# Reading the interface of a minibinder against a bacterial transposase

The starting design is a helical minibinder of 86 residues that lays its first two helices against a mostly helical target, a bacterial transposase or one domain of it. All structures and outcomes here are computed predictions, and none is an experimental measurement.

Target sequence: MLEYVKLILSKVSFDSGLFEKELRKSMRMLVQKELETLREWCYAHFAGSYGSILDKVFGNAVAA

Starting design: SSPAEEAKEALKAMNKLLDRLAAKTSKLIKKVAGKGPIGKKLREKAVDALSDAIDKGLKSEGKELDKVEKEFDKSMGKIEKEAAAA

This is the structural model for those sequences.
């Protein structure tokens, strides 16, 4: 399942709304270990383009 | 054949499908760019069609992708007709 998710996110990265939608769907399909791997992969590949989306979706605790 | 090899072939088929569908979606988005509110609506419809195709492809586990592509192409054809009429 994780390999499908990486593929999908790469193919939909042309549109930020679609990327976020597909990322949220993927989080419902993966077990915790896969989610941790996905989080690291997403930041490595998309932090420059979609860093705020990643922070929101992965529940990053933002210091007040 | 092994389950791992079958999974790898399904992933290959899904990759090819997504390449084709993403290219068609991106092309339509460029075609309707700058057409104001109608263009924005058609873009949203195209994005939704791709998202639905992804869901169906995943549910089939990389199988029945011909059916998924047929349904996507029907949806895109309707959107393209609306774009041409605008």
């Amino acid at each position: 399942m994780l390999e499908y998710v990486k593929l999908i996110l790469s193919k939909v990265s042309f549109d930020s709304g679609l990327f976020e939608k597909e990322l949220r769907k993927s989080m419902r399909m993966l077990v915790q270990k896969e989610l941790e791997t996905l989080r690291e992969w997403c930041y490595a590949h998309f932090a420059g383009s979609y860093g705020s989306i990643l922070d929101k979706v992965f529940g990053n605790a933002v210091a007040a | 054949s092994s389950p791992a090899e079958e999974a790898k072939e399904a992933l290959k088929a899904m990759n090819k499908l997504l390449d084709r569908l993403a290219a068609k979606t991106s092309k339509l988005i460029k075609k309707v760019a700058g057409k104001g509110p109608i263009g924005k609506k058609l873009r949203e419809k195209a994005v939704d069609a791709l998202s639905d195709a992804i869901d169906k492809g995943l549910k089939s586990e990389g199988k029945e992708l011909d059916k998924v592509e047929k349904e996507f192409d029907k949806s895109m054809g309707k959107i393209e007709k609306e774009a041409a009429a605008a």

On binder helix 1, L11, M14 and L18 cover a patch formed by target Y4, L7 and I8, while T25 and I29 meet the target's loop residue F14. On helix 2, V47 and L50 rest on target L18, and I54 and L58 reach target I8. Salt bridges join binder D19, R43, D48 and D55 to target K11, D15, K21 and K25, respectively. This design is the first running best.

## 1. L11->Y + D55->Q

Is L11->Y + D55->Q predicted to be beneficial, detrimental or neutral?

Result: Neutral. On binder helix 1, Y11 keeps leucine's contacts with target E3 and Y4, reaches L7 and adds a backbone hydrogen bond with Y4. On helix 2, Q55 gives up the salt bridge to target K25 but removes a negative charge near target E22. Binder M14 and L50 also lose contact with target L7 and F14, respectively, so gains and losses may cancel. Neither mutation is kept.

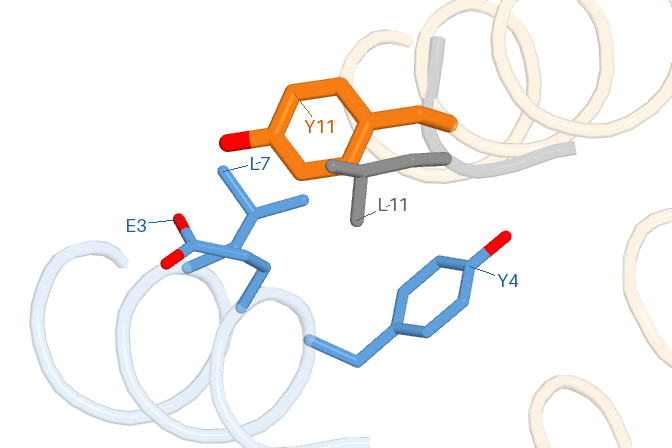
L11->Y beside target E3, Y4 and L7, with the old side chain gray, the new one orange and target residues blue. The close-ups each come from a single predicted structure, whose polar contacts are dashed; a bond that most other predictions lack is treated as absent in the text.

## 2. A10->R + R43->A

Does A10->R + R43->A make the binder stickier in the prediction?

Result: No, it is predicted to be about equally sticky. Position 10 on helix 1 only grazes target Y4 with either side chain. On helix 2, alanine removes the salt bridge to target D15, which suggests that this pairing is dispensable. The starting design stays.

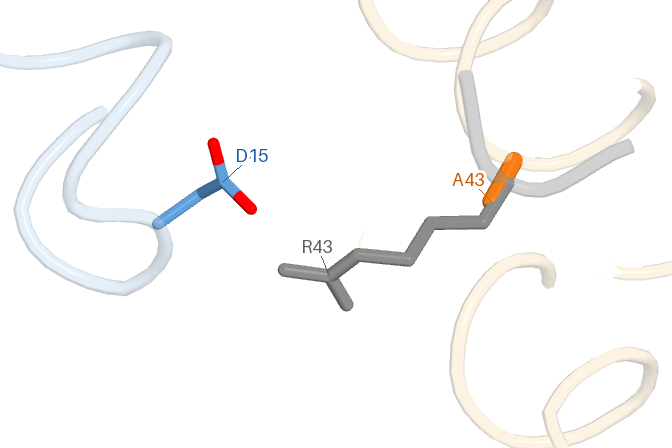
R43->A beside target D15.

## 3. A10->L + L11->Y

What is the computed verdict on A10->L + L11->Y?

Result: Neutral. Binder L10 hardly reaches target Y4, just like the alanine it replaces. Binder Y11 again adds target L7 to its contacts with E3 and Y4, but the pair brings no net gain and is dropped.

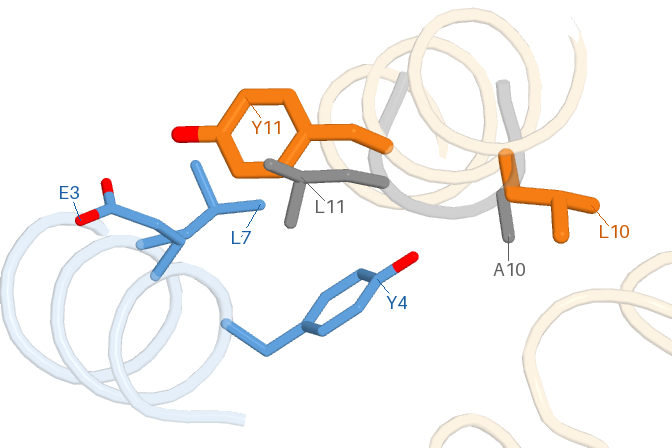
A10->L + L11->Y with target E3, Y4 and L7.

## 4. R43->K + L50->M

Which label fits the prediction for R43->K + L50->M: beneficial, detrimental or neutral?

Result: Beneficial. Both helix 2 positions keep their partners: K43 pairs with target D15, and M50 lies against target F14 and L18. Elsewhere, binder M14 loses target L7. Flexible methionine may fit this hydrophobic spot better than branched leucine, but the contacts do not explain the gain or assign it to either mutation. Both enter the running best.

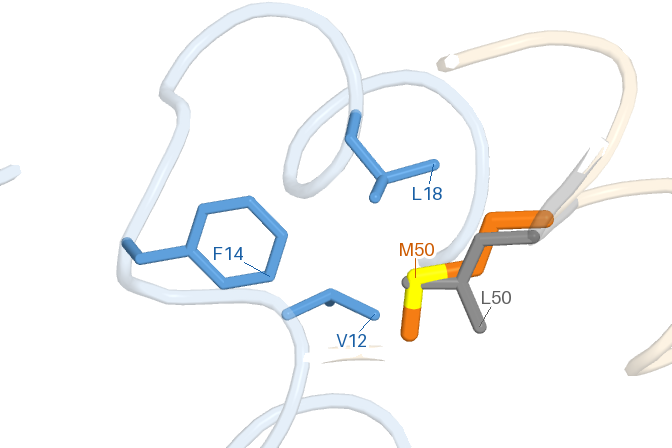
L50->M among target V12, F14 and L18.

## 5. D19->F + S51->W

Is the binder expected to be stickier with D19->F + S51->W?

Result: No, it is predicted to be far less sticky. The variant cannot be placed reliably on the target, so any explanation rests on the old contacts. Phenylalanine cannot replace the salt bridge from binder D19 to target K11. Binder S51 nestles against target K21 and hydrogen-bonds to E22 and K25, in a space where tryptophan may be too bulky. Both mutations are dropped.

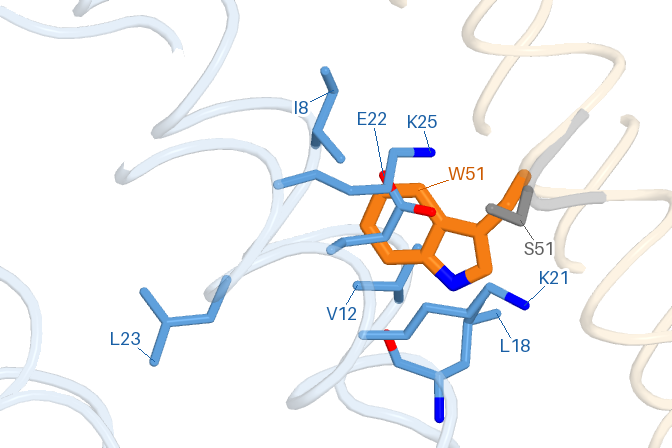
S51->W laid onto the earlier design's pose, with target I8, V12, L18, K21, E22, L23 and K25.

## 6. A22->G + D55->S

What verdict does the prediction give A22->G + D55->S?

Result: Neutral. Glycine removes the helix 1 methyl group that touches target F14. Binder S55 trades the salt bridge with target K25 for a hydrogen bond, a loss perhaps offset by less repulsion from target E22. The running best is unchanged.

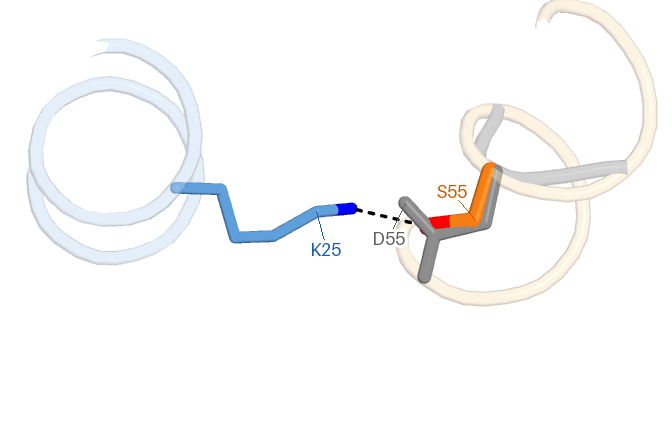
D55->S beside target K25.

## 7. L11->F + K43->H

Is the modelled effect of L11->F + K43->H beneficial, detrimental or neutral?

Result: Beneficial. Binder L11 touches target Y4 and L7 in the running best, and F11 adds contact with E3 and a backbone hydrogen bond with Y4. Binder H43 holds target D15 by a hydrogen bond in place of a salt bridge. The broad ring at 11 may help, but tyrosine makes similar contacts in earlier trials without a gain, so the credit stays with the pair. Both are carried forward.

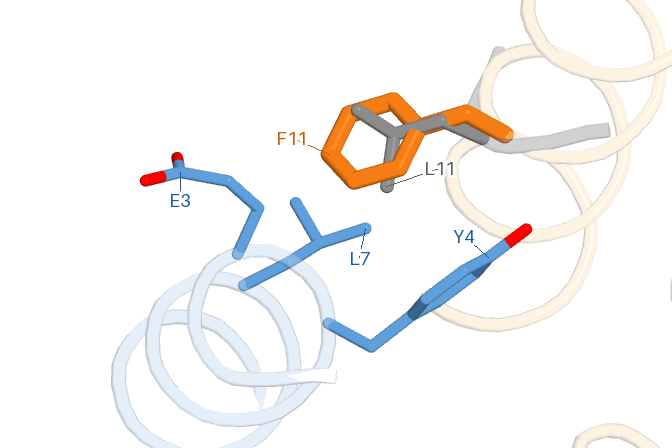
L11->F with target E3, Y4 and L7.

## 8. N15->W + L58->F

Does N15->W + L58->F give a stickier modelled binder?

Result: No, it is predicted to be less sticky. On helix 1, W15 still touches target L7 but loses the hydrogen bond to K11. On helix 2, F58 keeps target Y4 and M29 while exchanging I8 for M1, so a flat ring may fit this site less well than leucine. Either mutation could be responsible, and neither is kept.

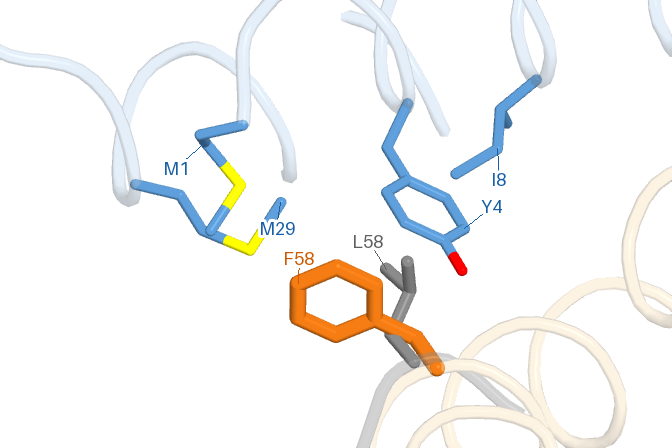
L58->F among target M1, Y4, I8 and M29.

## 9. V47->D + I54->S

What is the predicted verdict on V47->D + I54->S?

Result: Strongly detrimental. No dependable bound arrangement emerges. In the running best, binder V47 covers target L18, and I54 lies against target I8 and E22. Aspartate would put a charge against a hydrophobic surface and serine would leave a gap, which together probably undermine the binding face of helix 2. The pair is discarded.

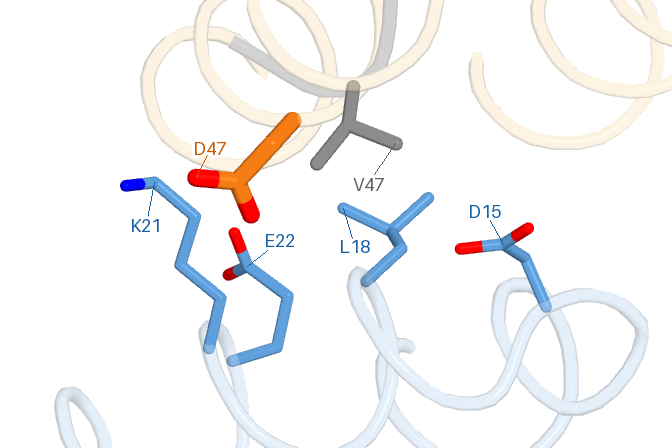
V47->D laid onto the earlier design's pose, with target D15, L18, K21 and E22.

## 10. T25->W + D55->Y

Beneficial, detrimental or neutral: which is predicted for T25->W + D55->Y?

Result: Detrimental. Binder W25 extends beyond target F14 to D15 and L18, while Y55 loses the salt bridge and only brushes target K25. Binder M14 gains target I8 and V47 gains target K21, but binder S26 and M50 lose target F14, and I29 loses target D15. Tryptophan may crowd its neighbours away from the target loop, although its effect is not isolated. The running best stands.

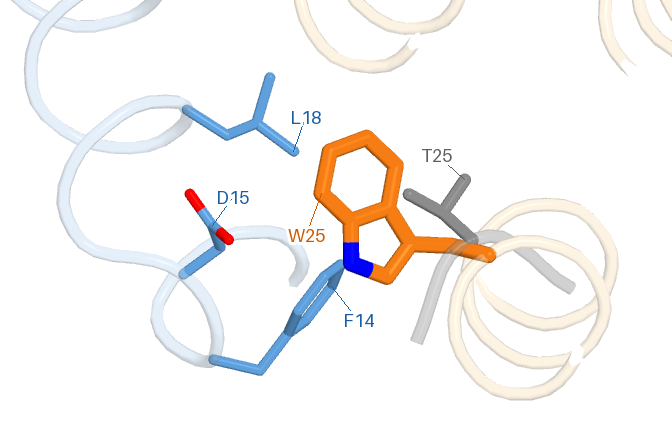
T25->W with target F14, D15 and L18.

## 11. S26->H + D55->E

Is S26->H + D55->E predicted to make the binder stickier?

Result: No, predicted stickiness is about the same. On helix 1, H26 touches target F14 as serine does, though binder M50 loses that contact. The longer E55 keeps the salt bridge to target K25 without sitting close to target E22, yet no net benefit follows. Neither mutation is kept.

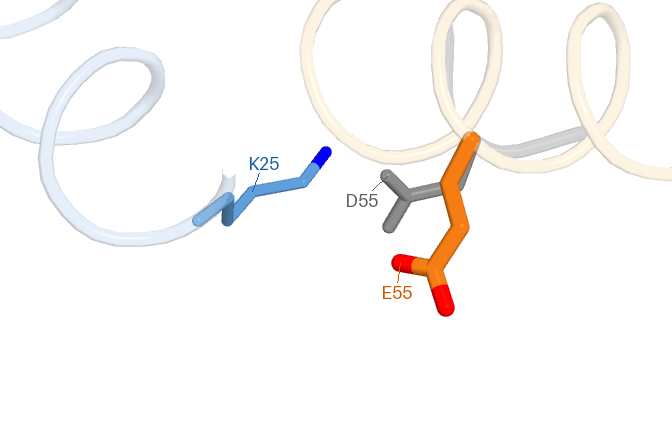
D55->E beside target K25.

## 12. M14->F + I29->M

How does the prediction judge M14->F + I29->M?

Result: Neutral. Phenylalanine at binder position 14 keeps target Y4 and adds I8, while methionine at binder position 29 touches target D15 as isoleucine does. Binder M50 again loses target F14, possibly cancelling the added packing. The running best stays.

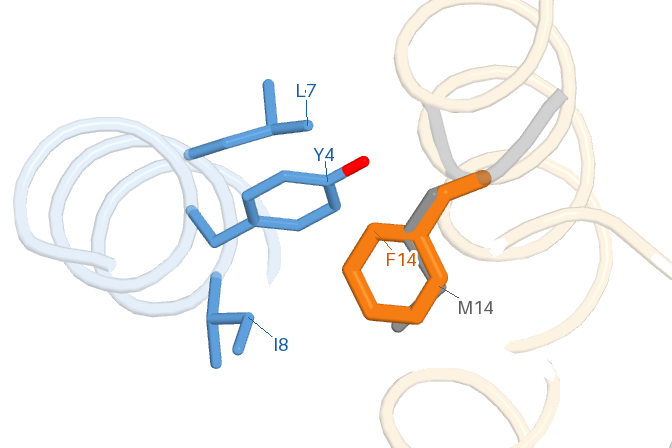
Binder M14->F with target Y4, L7 and I8.

## 13. N15->S + K16->S

Is the computed effect of N15->S + K16->S beneficial, detrimental or neutral?

Result: Neutral. Binder S15 stays against target L7 but loses the hydrogen bond to K11, which gains packing from binder D19. Binder position 16 makes no lasting target contact either way. The hydrogen bond therefore looks dispensable, and its loss alone is unlikely to explain trial 8. The pair is not retained.

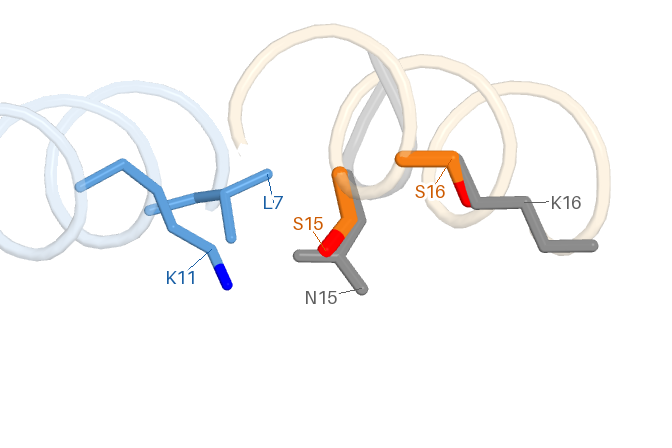
N15->S + K16->S with target L7 and K11.

## 14. A22->M + L58->E

Does A22->M + L58->E raise the binder's predicted stickiness?

Result: No, predicted stickiness falls. Binder M22 keeps target F14 and adds K11. Binder E58 touches and hydrogen-bonds to target Y4 but gives up I8 and M29. A charged group probably suits this hydrophobic patch poorly. As in trial 8, position 58 loses target I8, though a second mutation again clouds the cause. Both are dropped.

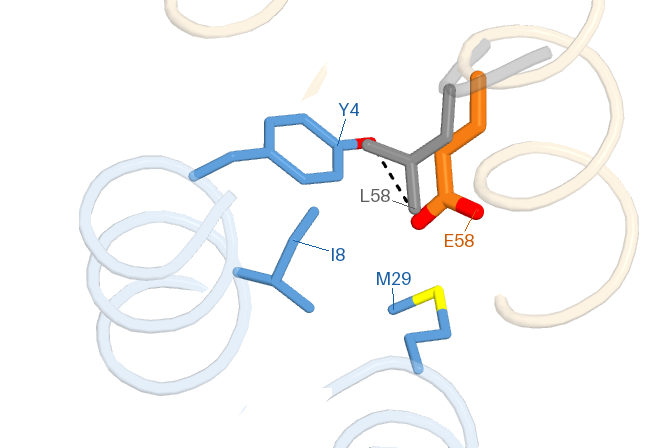
L58->E with target Y4, I8 and M29.

## 15. E6->R + G62->P

What is the modelled verdict on E6->R + G62->P?

Result: Beneficial. Neither position 6 on helix 1 nor position 62 on helix 3 holds a steady contact with the target, before or after, so the contacts do not explain the gain. Proline might stiffen the binder's backbone, and arginine might improve its charge balance. Both join the running best.

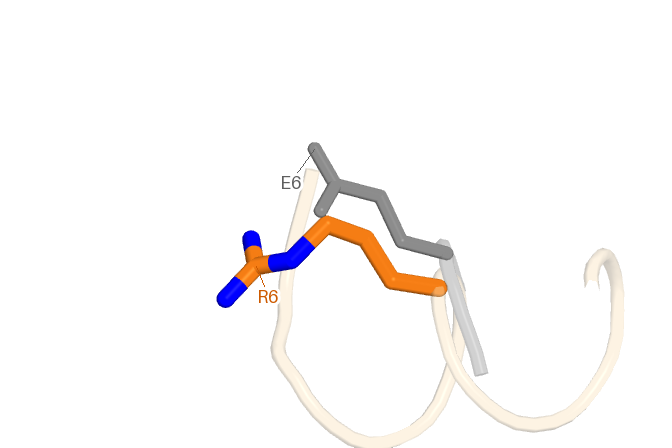
E6->R, with no target residue near enough to be drawn.

## 16. F11->Y + N15->A

Which predicted label suits F11->Y + N15->A: beneficial, detrimental or neutral?

Result: Neutral. Binder Y11 reproduces phenylalanine's contacts with target E3, Y4 and L7, including the backbone hydrogen bond. Binder A15 keeps target L7 and, like serine, does without the hydrogen bond to K11. The running best is unchanged.

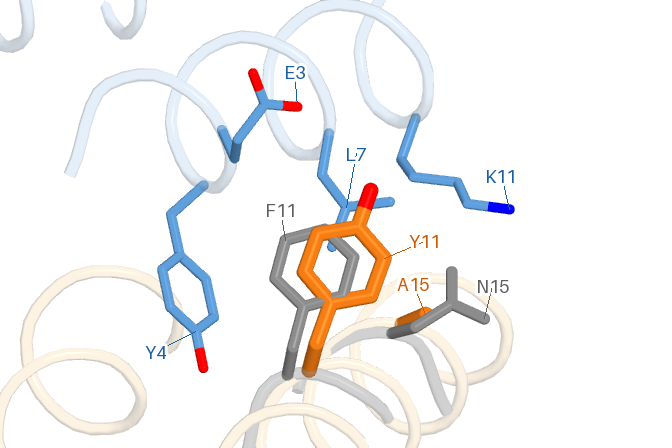
F11->Y + N15->A with target E3, Y4, L7 and K11.

## The overall best design

The best design comes from trial 15 and is predicted to be far better than the start. It carries E6->R + L11->F + R43->H + L50->M + G62->P, and its interface is modelled with confidence.

Final sequence: SSPAERAKEAFKAMNKLLDRLAAKTSKLIKKVAGKGPIGKKLHEKAVDAMSDAIDKGLKSEPKELDKVEKEFDKSMGKIEKEAAAA

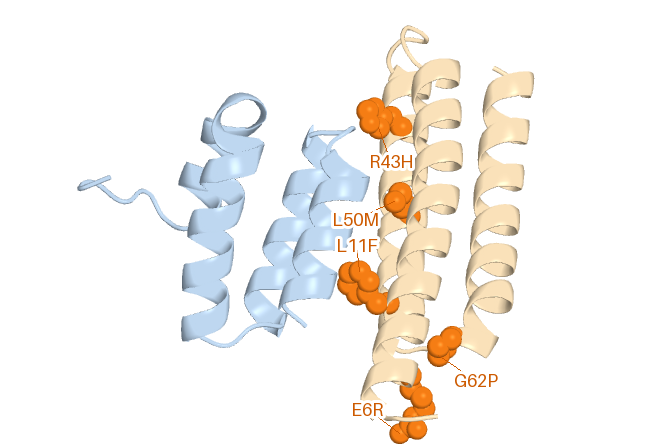
The final complex, with the target pale blue, the binder pale orange and side chains that differ from the start as orange spheres.

## What this target wants from a binder

The predictions favor a hydrophobic face spanning two helices. Binder F11, M14, L18, I54 and L58 cover the target's Y4, L7 and I8 patch, while V47 and M50 cover the region of target L18 and F14. Leucine looks best among the residues tried at 58, and either phenylalanine or tyrosine fits at 11. Since the mutations come in pairs, these individual preferences are inferences.

Around that face, the favored design has modest side chains at binder 22, 25 and 26 beside target F14, and a small hydrogen-bonding serine at 51. Binder D19, D48 and D55 meet the target's lysines, and H43 meets target D15. Some of this rim appears tolerant: 15 accepts serine or alanine, and 55 accepts glutamine, serine or glutamate. Outside the contact surface, binder R6 and P62 are favored together.

The predictions disfavor variants that put charged or polar residues at binder 47, 54 or 58, and those that bring tryptophan to 15, 25 or 51 alongside another new aromatic residue.